Acidic side chains sit among leucines, alanines and a phenylalanine on this mostly helical site, so a binder faces exposed charge and hydrophobic surface side by side. The target is a stress responsive A/B barrel domain from Bauldia, and the binder is an antibody Fv. All structures and binding effects here are computed predictions, not experimental findings.

Target: MHTHTVFFWLKDDVDESGSEAFWKGLDLLTREPHVRDRRIGKPAATSRDVVDSTYACAIVLRFDDLSDHDAYQVSDEHQAFLDACLGMISRVQVYDVAETD

Starting design: VH: EVQLVESGGGLVQPGGSLRLSCAASGFNISYSSIHWVRQAPGKGLEWVASINNFVGITSYADSVKGRFTISADTSKNTAYLQMNSLRAEDTAVYYCARSRPYGIYGPGGIAYWGQGTLVTVSS VL: DIQMTQSPSSLSASVGDRVTITCRASQSIGNYLAWYQQKPGKAPKLLIYSASYLQSGVPSRFSGSRSGTDFTLTISSLQPEDFATYYCQQYDGSRFGFTFGQGTKVEIK

Here is the predicted structure of the unmutated complex.
């Protein structure tokens, strides 16, 4: 089991229509057929010092294995998401987690 | 084997309307940005409009906003440019074009171009 | 709209010359700049994307560079087939659309 977690920060000049397109893009991206399970959201209302709530959007995707994750990364949906949305992104942070026994 | 074939150009009077078509083959326009770029006789290239079919975003040059509409029919793999309230300064060759797919070096420029269709706006 | 200013508007050069064309963006566009070659009666051809990366099939005598908002196309040794008009274009589409420079005509001296 491979868990792929991505946090997105958007550029300051992204307006409401750009934000709507970004969320539509995330919805379409995360429906890519290799994705086993998907969670999409925004920062929760928590405030401890160790909590980074500065991102705009987050996705948590589960794949059966690394090869499915790699297929997702080169998929038409992934490429189309980057073409449409990369210009809105100021920062990306990724955490890839291999499940332990 | 990426191909873009424009059609629908011709002679039209000022104030008239014309619809250009761009038939795409060798790729799926649902996953691509499609552009219209024009070139007036003896002049440079001018971007007109773009559509990203994945998220449905359109954008227009200031010179055509409110008069031109870019659209696509993904079931026909075809993009369109509806041109209304045409003016003499809209006379140009209109190219349909596709962005280079995103790659390891980031987003690309416009790598695939049709051969263009002539629009003449004259009384 | 963002302005893309090319310089010079035309130049004359001999085969074998080093040719340099510049393009300035009126605002920061990062590396979202492309260079195109166009010959009379033909569609433009992509030469350089992301400011400095050579498109497949383009001869290695073409190169691109960036310094801030100033971009340069260089032809290291001009060939007869390089006689054409060259355009820069920004493609930071989410902010600025896809604006072209006015073009640079390269003529044989």
């Amino acid at each position: 089991m491979h868990t792929h977690t991505v946090f997105f920060w958007l550029k300051d000049d992204v307006d409401e229509s750009g934000s709507e397109a970004f969320w539509k893009g995330l919805d379409l991206l995360t429906r890519e057929p290799h994705v086993r399970d998907r969670r999409i959201g925004k920062p929760a209302a928590t405030s401890r010092d160790v909590v980074d709530s500065t991102y705009a959007c987050a996705i948590v995707l589960r794949f059966d294995d690394l090869s499915d994750h790699d297929a997702y990364q080169v998929s038409d949906e992934h490429q189309a998401f980057l073409d449409a949305c990369l210009g809105m992104i100021s920062r990306v942070q990724v955490y890839d987690v291999a499940e332990t026994d | 084997e990426v191909q873009l074939v424009e059609s629908g150009g011709g002679l039209v009077q000022p104030g008239g309307s014309l619809r250009l078509s761009c038939a795409a083959s060798g790729f799926n326009i649902s996953y691509s940005s499609i552009h219209w770029v024009r070139q007036a006789p003896g002049k440079g290239l001018e971007w007109v409009a773009s559509i990203n079919n994945f998220v449905g975003i359109t954008s227009y040059a200031d010179s055509v906003k409110g008069r031109f509409t870019i659209s696509a029919d993904t079931s026909k793999n075809t993009a369109y440019l509806q041109m209304n309230s045409l003016r003499a300064e809209d006379t140009a060759v209109y190219y349909c074009a596709r962005s280079r797919p995103y790659g390891i070096y980031g987003p690309g420029g416009i790598a695939y171009w049709g051969q263009g269709t002539l629009v003449t706006v004259s009384s | 709209d963002i302005q893309m200013t090319q310089s010079p508007s035309s130049l004359s050069a001999s085969v074998g010359d080093r040719v340099t064309i510049t393009c300035r963006a009126s605002q920061s566009i990062g590396n979202y700049l492309a260079w195109y070659q166009q010959k009379p009666g033909k569609a433009p051809k992509l030469l350089i994307y992301s400011a400095s990366y050579l498109q497949s099939g383009v001869p290695s005598r073409f190169s691109g560079s960036r310094s801030g908002t100033d971009f340069t196309l260089t032809i290291s040794s001009l060939q007869p087939e390089d006689f054409a008009t060259y355009y820069c274009q920004q493609y930071d589409g989410s902010r600025f659309g896809f604006t072209f420079g006015q073009g640079t005509k390269v003529e044989i001296k």

HC and LC mark the binder's heavy and light chains, each numbered sequentially, and residues without a chain label belong to the target.

The first step, HC Tyr31His/Val55Thr, replaces a ring lying against Asp76, Glu77 and Ala80 and a valine touching Ala21 and Ala84. It ranks far worse than the start. The variant cannot be placed reliably, perhaps because smaller, more polar groups cover those alanines poorly.

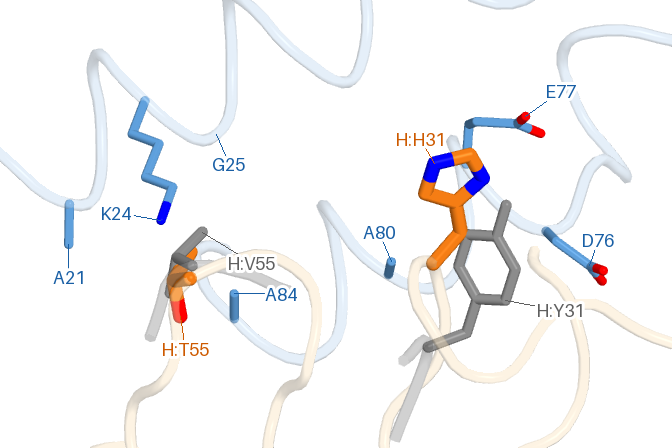
HC Tyr31His/Val55Thr near Ala21, Asp76, Glu77, Ala80 and Ala84, with old side chains gray, new ones orange and target residues blue. The close-ups each come from a single predicted structure, whose polar contacts are dashed; the description keeps to bonds found in a majority of the models.

HC Phe54Arg/Tyr102Phe alters two rings. HC Phe54 rests on Leu28, Glu77, Ala80 and Phe81, while HC Tyr102 touches Leu82 and Leu86 and makes backbone hydrogen bonds to Gln79 and Asp83. The predicted loss is large, leaving no trustworthy pose. Charge in a mostly hydrophobic patch is the likelier cause, though neither swap is tested alone.

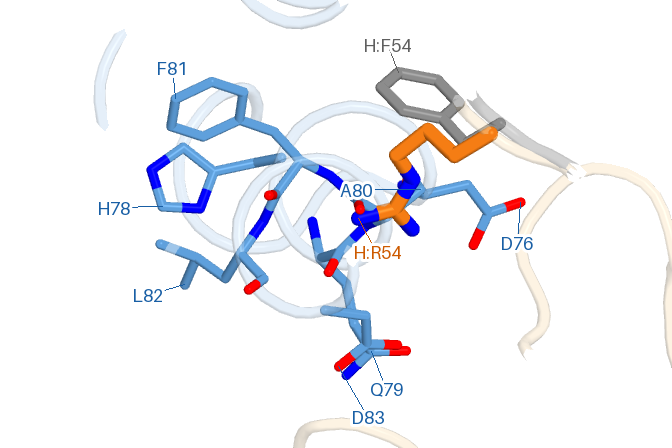
HC Phe54Arg overlaid on the earlier pose, near Ala80 and Phe81.

HC Phe54Trp/Pro101His enlarges the ring on that patch and replaces a proline grazing Gln79 and Asp83. This ranks far worse. No dependable structure emerges, but tryptophan may be too bulky here.

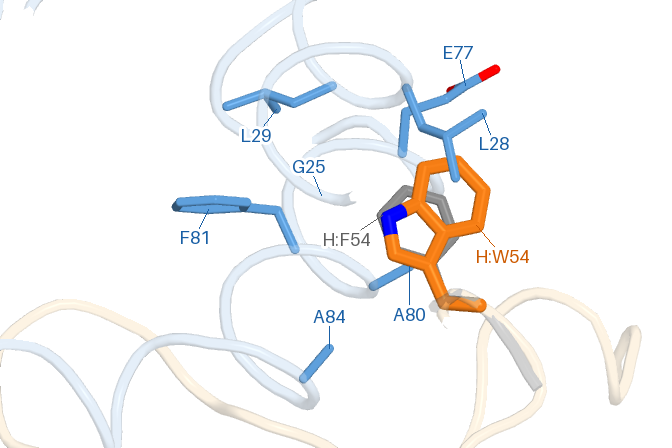
HC Phe54Trp among Leu28, Glu77, Ala80 and Phe81.

Next, HC Tyr31Phe/LC Ser94Thr takes the hydroxyl off the ring beside Asp76, Glu77 and Ala80 and changes a serine brushing Gly87 and Met88. The ranking hardly moves, and the starting design stays. Phenylalanine keeps the same neighbours, suggesting that the ring matters more than its hydroxyl. Elsewhere, LC Arg95 loses its salt bridge to Asp13.

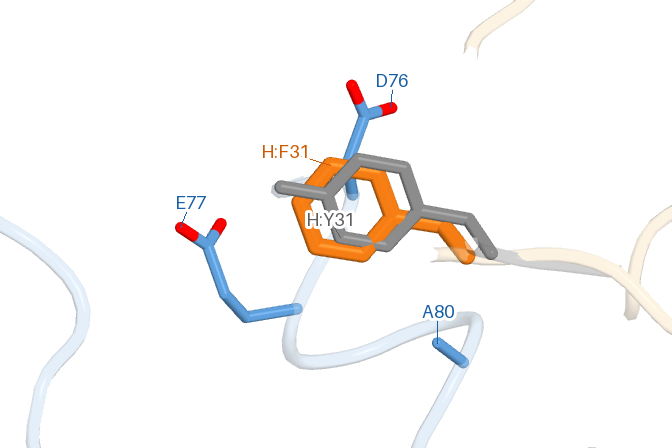
HC Tyr31Phe beside Asp76, Glu77 and Ala80.

In CDR-H3, HC Gly103His/Pro107Ala replaces a glycine with no lasting target contact and a proline just reaching Leu86. The pair ranks better and is carried forward. The histidine only skims Gln79 and the alanine has no stable partner, so contacts do little to explain the gain.

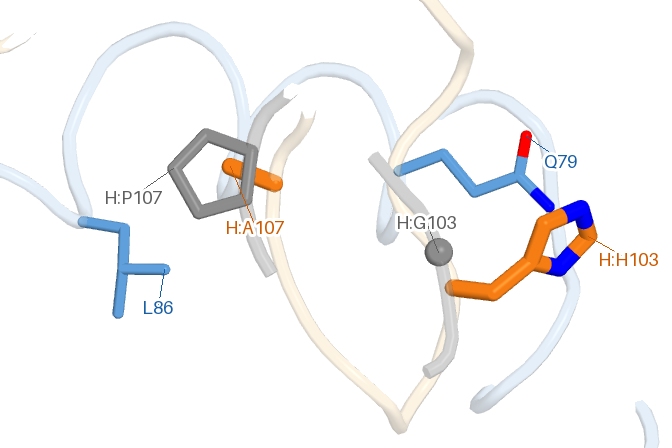
HC Gly103His/Pro107Ala with Gln79 and Leu86.

HC Asn52Phe/Phe54Tyr changes CDR-H2, where the asparagine hydrogen-bonds to Asp83 and touches Ala84, and the phenylalanine now also reaches Gly25. The result is a predicted loss against the best design so far. HC Phe52 meets Asp83 and Ala84 without the hydrogen bond, while HC Tyr54 bonds to the backbone of Leu28 and Leu29. HC Val55 leaves Ala21, so the added bulk may displace the loop.

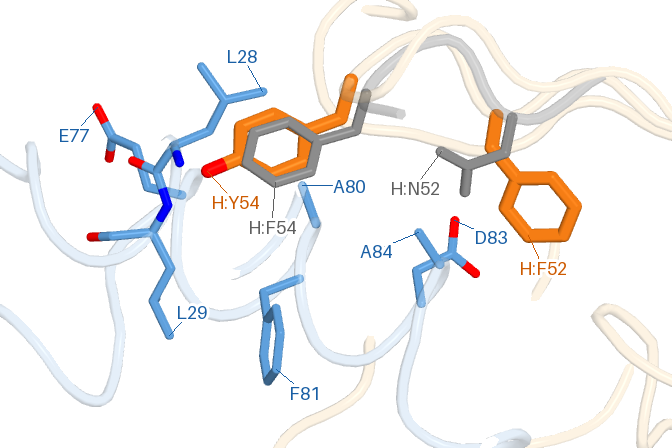
HC Asn52Phe/Phe54Tyr near Leu28, Leu29, Asp83 and Ala84.

HC Ser32Gln/Ser33Lys/Val55Lys replaces, respectively, a serine grazing Asp83, a serine bonded to it through backbone and side chain, and the valine on Ala21 and Ala84. A large predicted loss follows, with no reliable placement. Long, charged side chains probably fit badly in these close quarters.

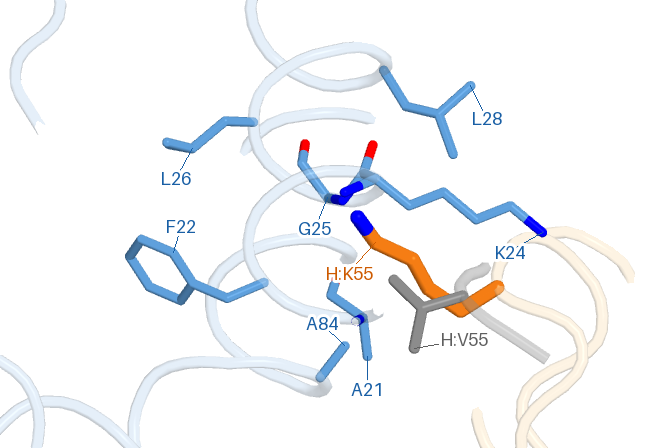
HC Val55Lys overlaid on the earlier pose, near Ala21, Lys24 and Ala84.

With HC Ser33Asp/Tyr102Asn, the serine holding Asp83 and the ring on Leu82 and Leu86 both change. The variant ranks far worse. Its pose is uncertain, but repulsion between the new aspartate and Asp83 is a plausible cause.

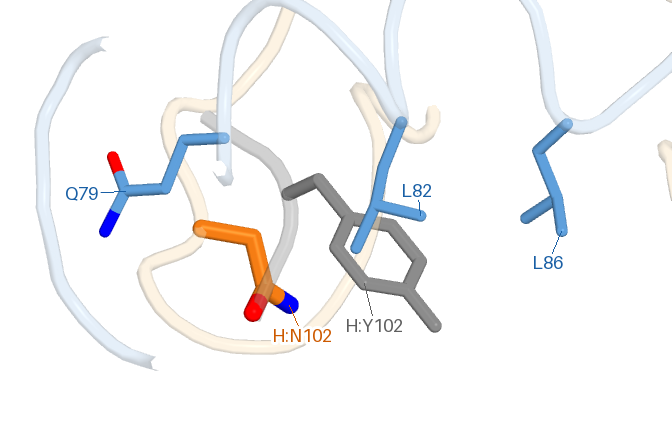
HC Tyr102Asn overlaid on the earlier pose, with Gln79, Leu82 and Leu86.

HC Phe54Tyr/Ala107Ser adds hydroxyls to the ring on Leu28 and Phe81 and to an alanine without steady contact. It ranks worse. The tyrosine keeps most of the packing and bonds to the backbone of Leu29 and Glu77, while the serine stays free. Both steps with this tyrosine lose ground, suggesting that burying its hydroxyl costs more than the bonds repay.

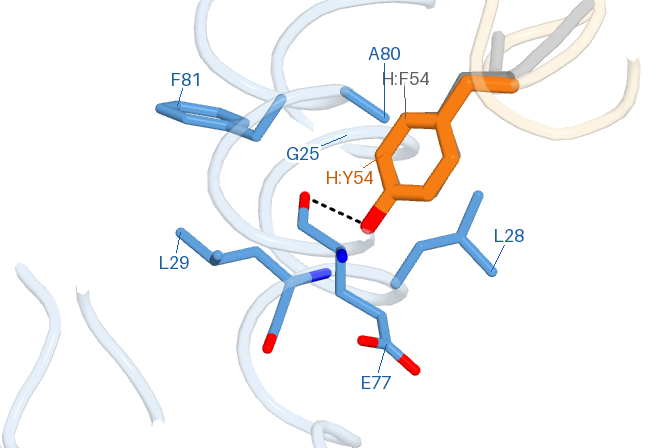
HC Phe54Tyr among Leu28, Leu29, Glu77 and Phe81.

HC Asn52Ser/Pro101Arg shortens the asparagine on Asp83 and Ala84 and replaces a proline lightly touching Gln79. This brings a predicted gain and becomes the best design so far. HC Arg101 forms a salt bridge with Asp76, bonds to the Val74 backbone and lies along Gln79, probably outweighing HC Ser52's retreat to a faint touch on Ala84. LC Tyr32 also settles on Leu86.

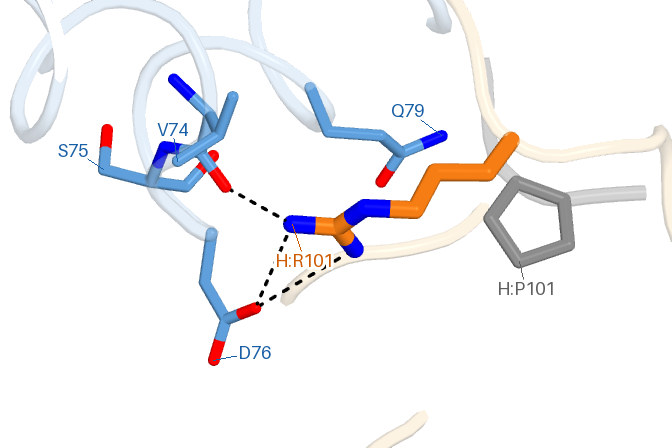
HC Pro101Arg with Val74, Asp76 and Gln79.

HC Tyr31Pro/HC Ser33Lys/LC Tyr32Lys changes the ring on Asp76, Glu77 and Ala80, the serine bonded to Asp83, and the ring on Leu86. The predicted loss is large. Proline scarcely reaches Ala80, HC Lys33 meets Asp83 without hydrogen bonds, and LC Lys32 sits near the like charge of Lys11. Any of these could contribute.

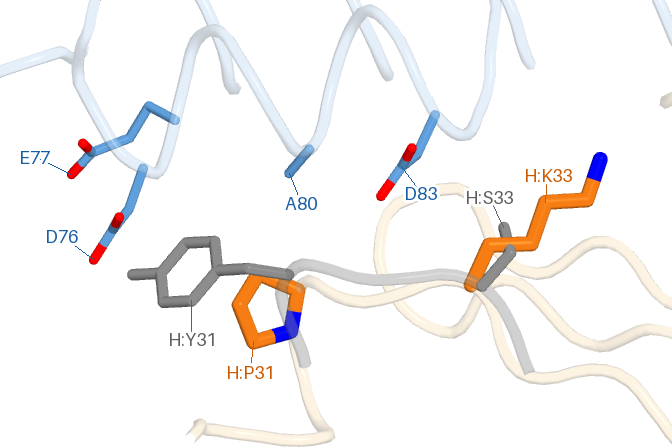
HC Tyr31Pro/Ser33Lys beside Asp76, Glu77, Ala80 and Asp83.

HC Arg101Ser/LC Ser94Thr swaps the arginine engaging Val74, Asp76 and Gln79, plus a serine now lacking steady contact. It ranks far worse. HC Ser101 merely brushes Gln79, LC Thr94 grazes Gly87 and Met88, and LC Asp92 loses a salt bridge to Lys11. Since the same LC swap appeared in a neutral step, losing the arginine is the likely cause.

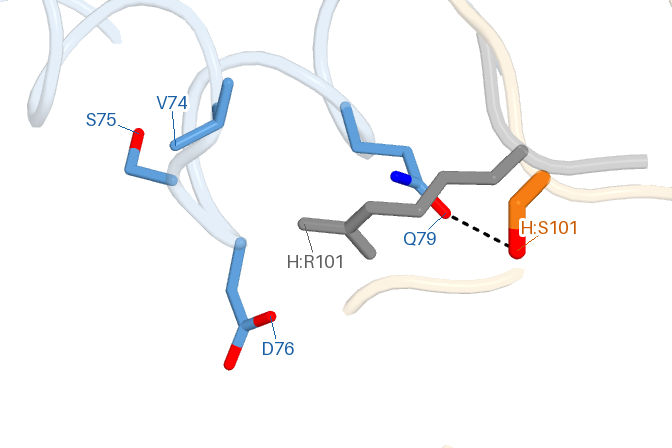
HC Arg101Ser with Val74, Asp76 and Gln79.

HC Ser30Leu/Tyr102Asp replaces a serine with no regular partner and the ring covering Leu82, Asp83 and Leu86. The design ranks worse. The leucine finds no contact, the aspartate makes a backbone hydrogen bond to Gln79, and HC Arg101 loses its bond to Val74. Reduced cover of the target's leucines may matter in this combination.

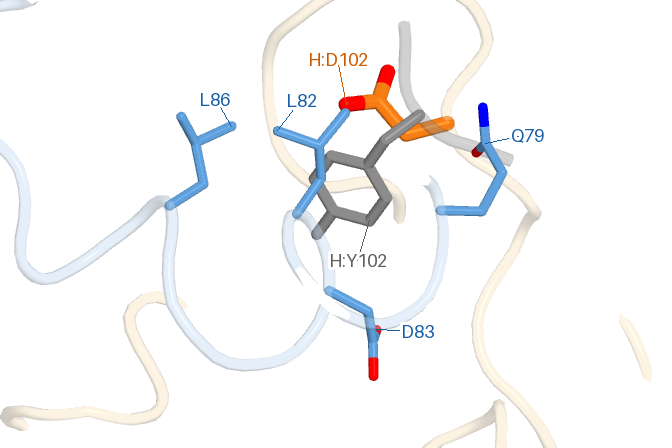
HC Tyr102Asp near Gln79, Leu82, Asp83 and Leu86.

HC Tyr102Asp/HC Tyr105Val/LC Gly97Thr removes the same ring along with two residues that make no stable contact. This ranks better, and all three swaps are kept. HC Asp102 grazes Leu82, HC Val105 grazes Leu86, and LC Tyr32 moves from Leu86 to Gly87. The Val74 bond goes again, and LC Asp92 trades its Lys11 bridge for a place near the like-charged Asp13. These contacts do not explain the gain; the accompanying swaps may reshape the loops.

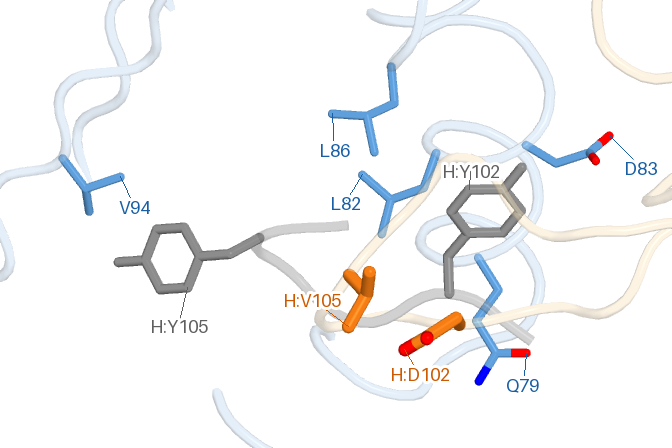
HC Tyr102Asp/Tyr105Val near Gln79, Leu82, Asp83 and Leu86.

HC Tyr31Trp/Phe54Thr enlarges the ring on Asp76, Glu77 and Ala80 and removes the one on Leu28 and Phe81. It ranks far worse, with no credible pose. Threonine probably cannot fill the hydrophobic patch, though tryptophan may also crowd its neighbours.

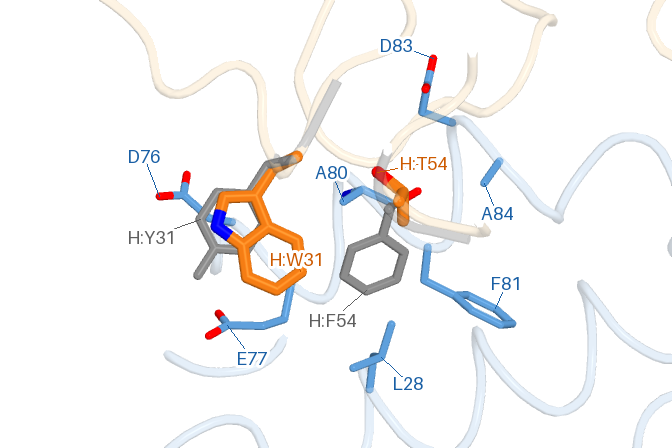
HC Tyr31Trp/Phe54Thr overlaid on the earlier pose, near Leu28, Asp76, Glu77 and Phe81.

The best design overall carries HC Asn52Ser/Pro101Arg/Tyr102Asp/Gly103His/Tyr105Val/Pro107Ala and LC Gly97Thr. It ranks far better than the start, and its interface is predicted with confidence.

Final design: VH: EVQLVESGGGLVQPGGSLRLSCAASGFNISYSSIHWVRQAPGKGLEWVASISNFVGITSYADSVKGRFTISADTSKNTAYLQMNSLRAEDTAVYYCARSRRDHIVGAGGIAYWGQGTLVTVSS VL: DIQMTQSPSSLSASVGDRVTITCRASQSIGNYLAWYQQKPGKAPKLLIYSASYLQSGVPSRFSGSRSGTDFTLTISSLQPEDFATYYCQQYDGSRFTFTFGQGTKVEIK

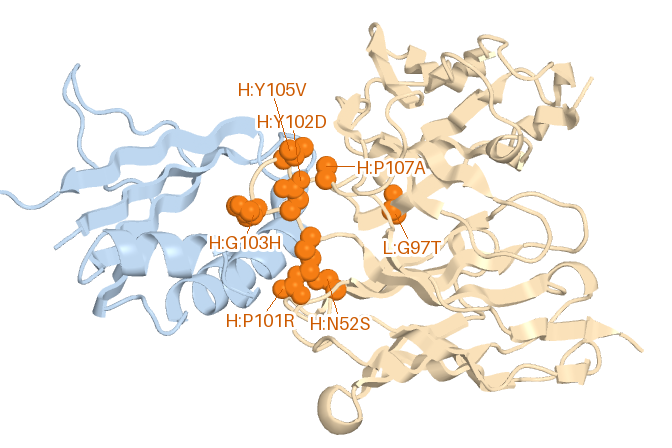
The whole final complex, with the target pale blue, the binder pale orange and changed side chains as orange spheres.

The predictions favor HC Phe54 on Leu28 and Phe81, with a small hydrophobic residue such as HC Val55 over Ala21 and Ala84. They favor tyrosine or phenylalanine at HC position 31, HC Ser33 hydrogen-bonded to Asp83, and HC Arg101 paired with Asp76. At the edges, HC His103 rests on Val74, while LC Ser94 and LC Arg95 engage Asp13. The ring at HC position 102 is dispensable in at least one combination.

Because the swaps come in groups, individual preferences remain inferences. On that basis, the predictions argue against polar or larger replacements for HC Phe54, polar residues at HC position 55, and either charge at HC position 33. Positive charge appears to help where it can form a salt bridge, and mere closeness to an acidic residue is not enough.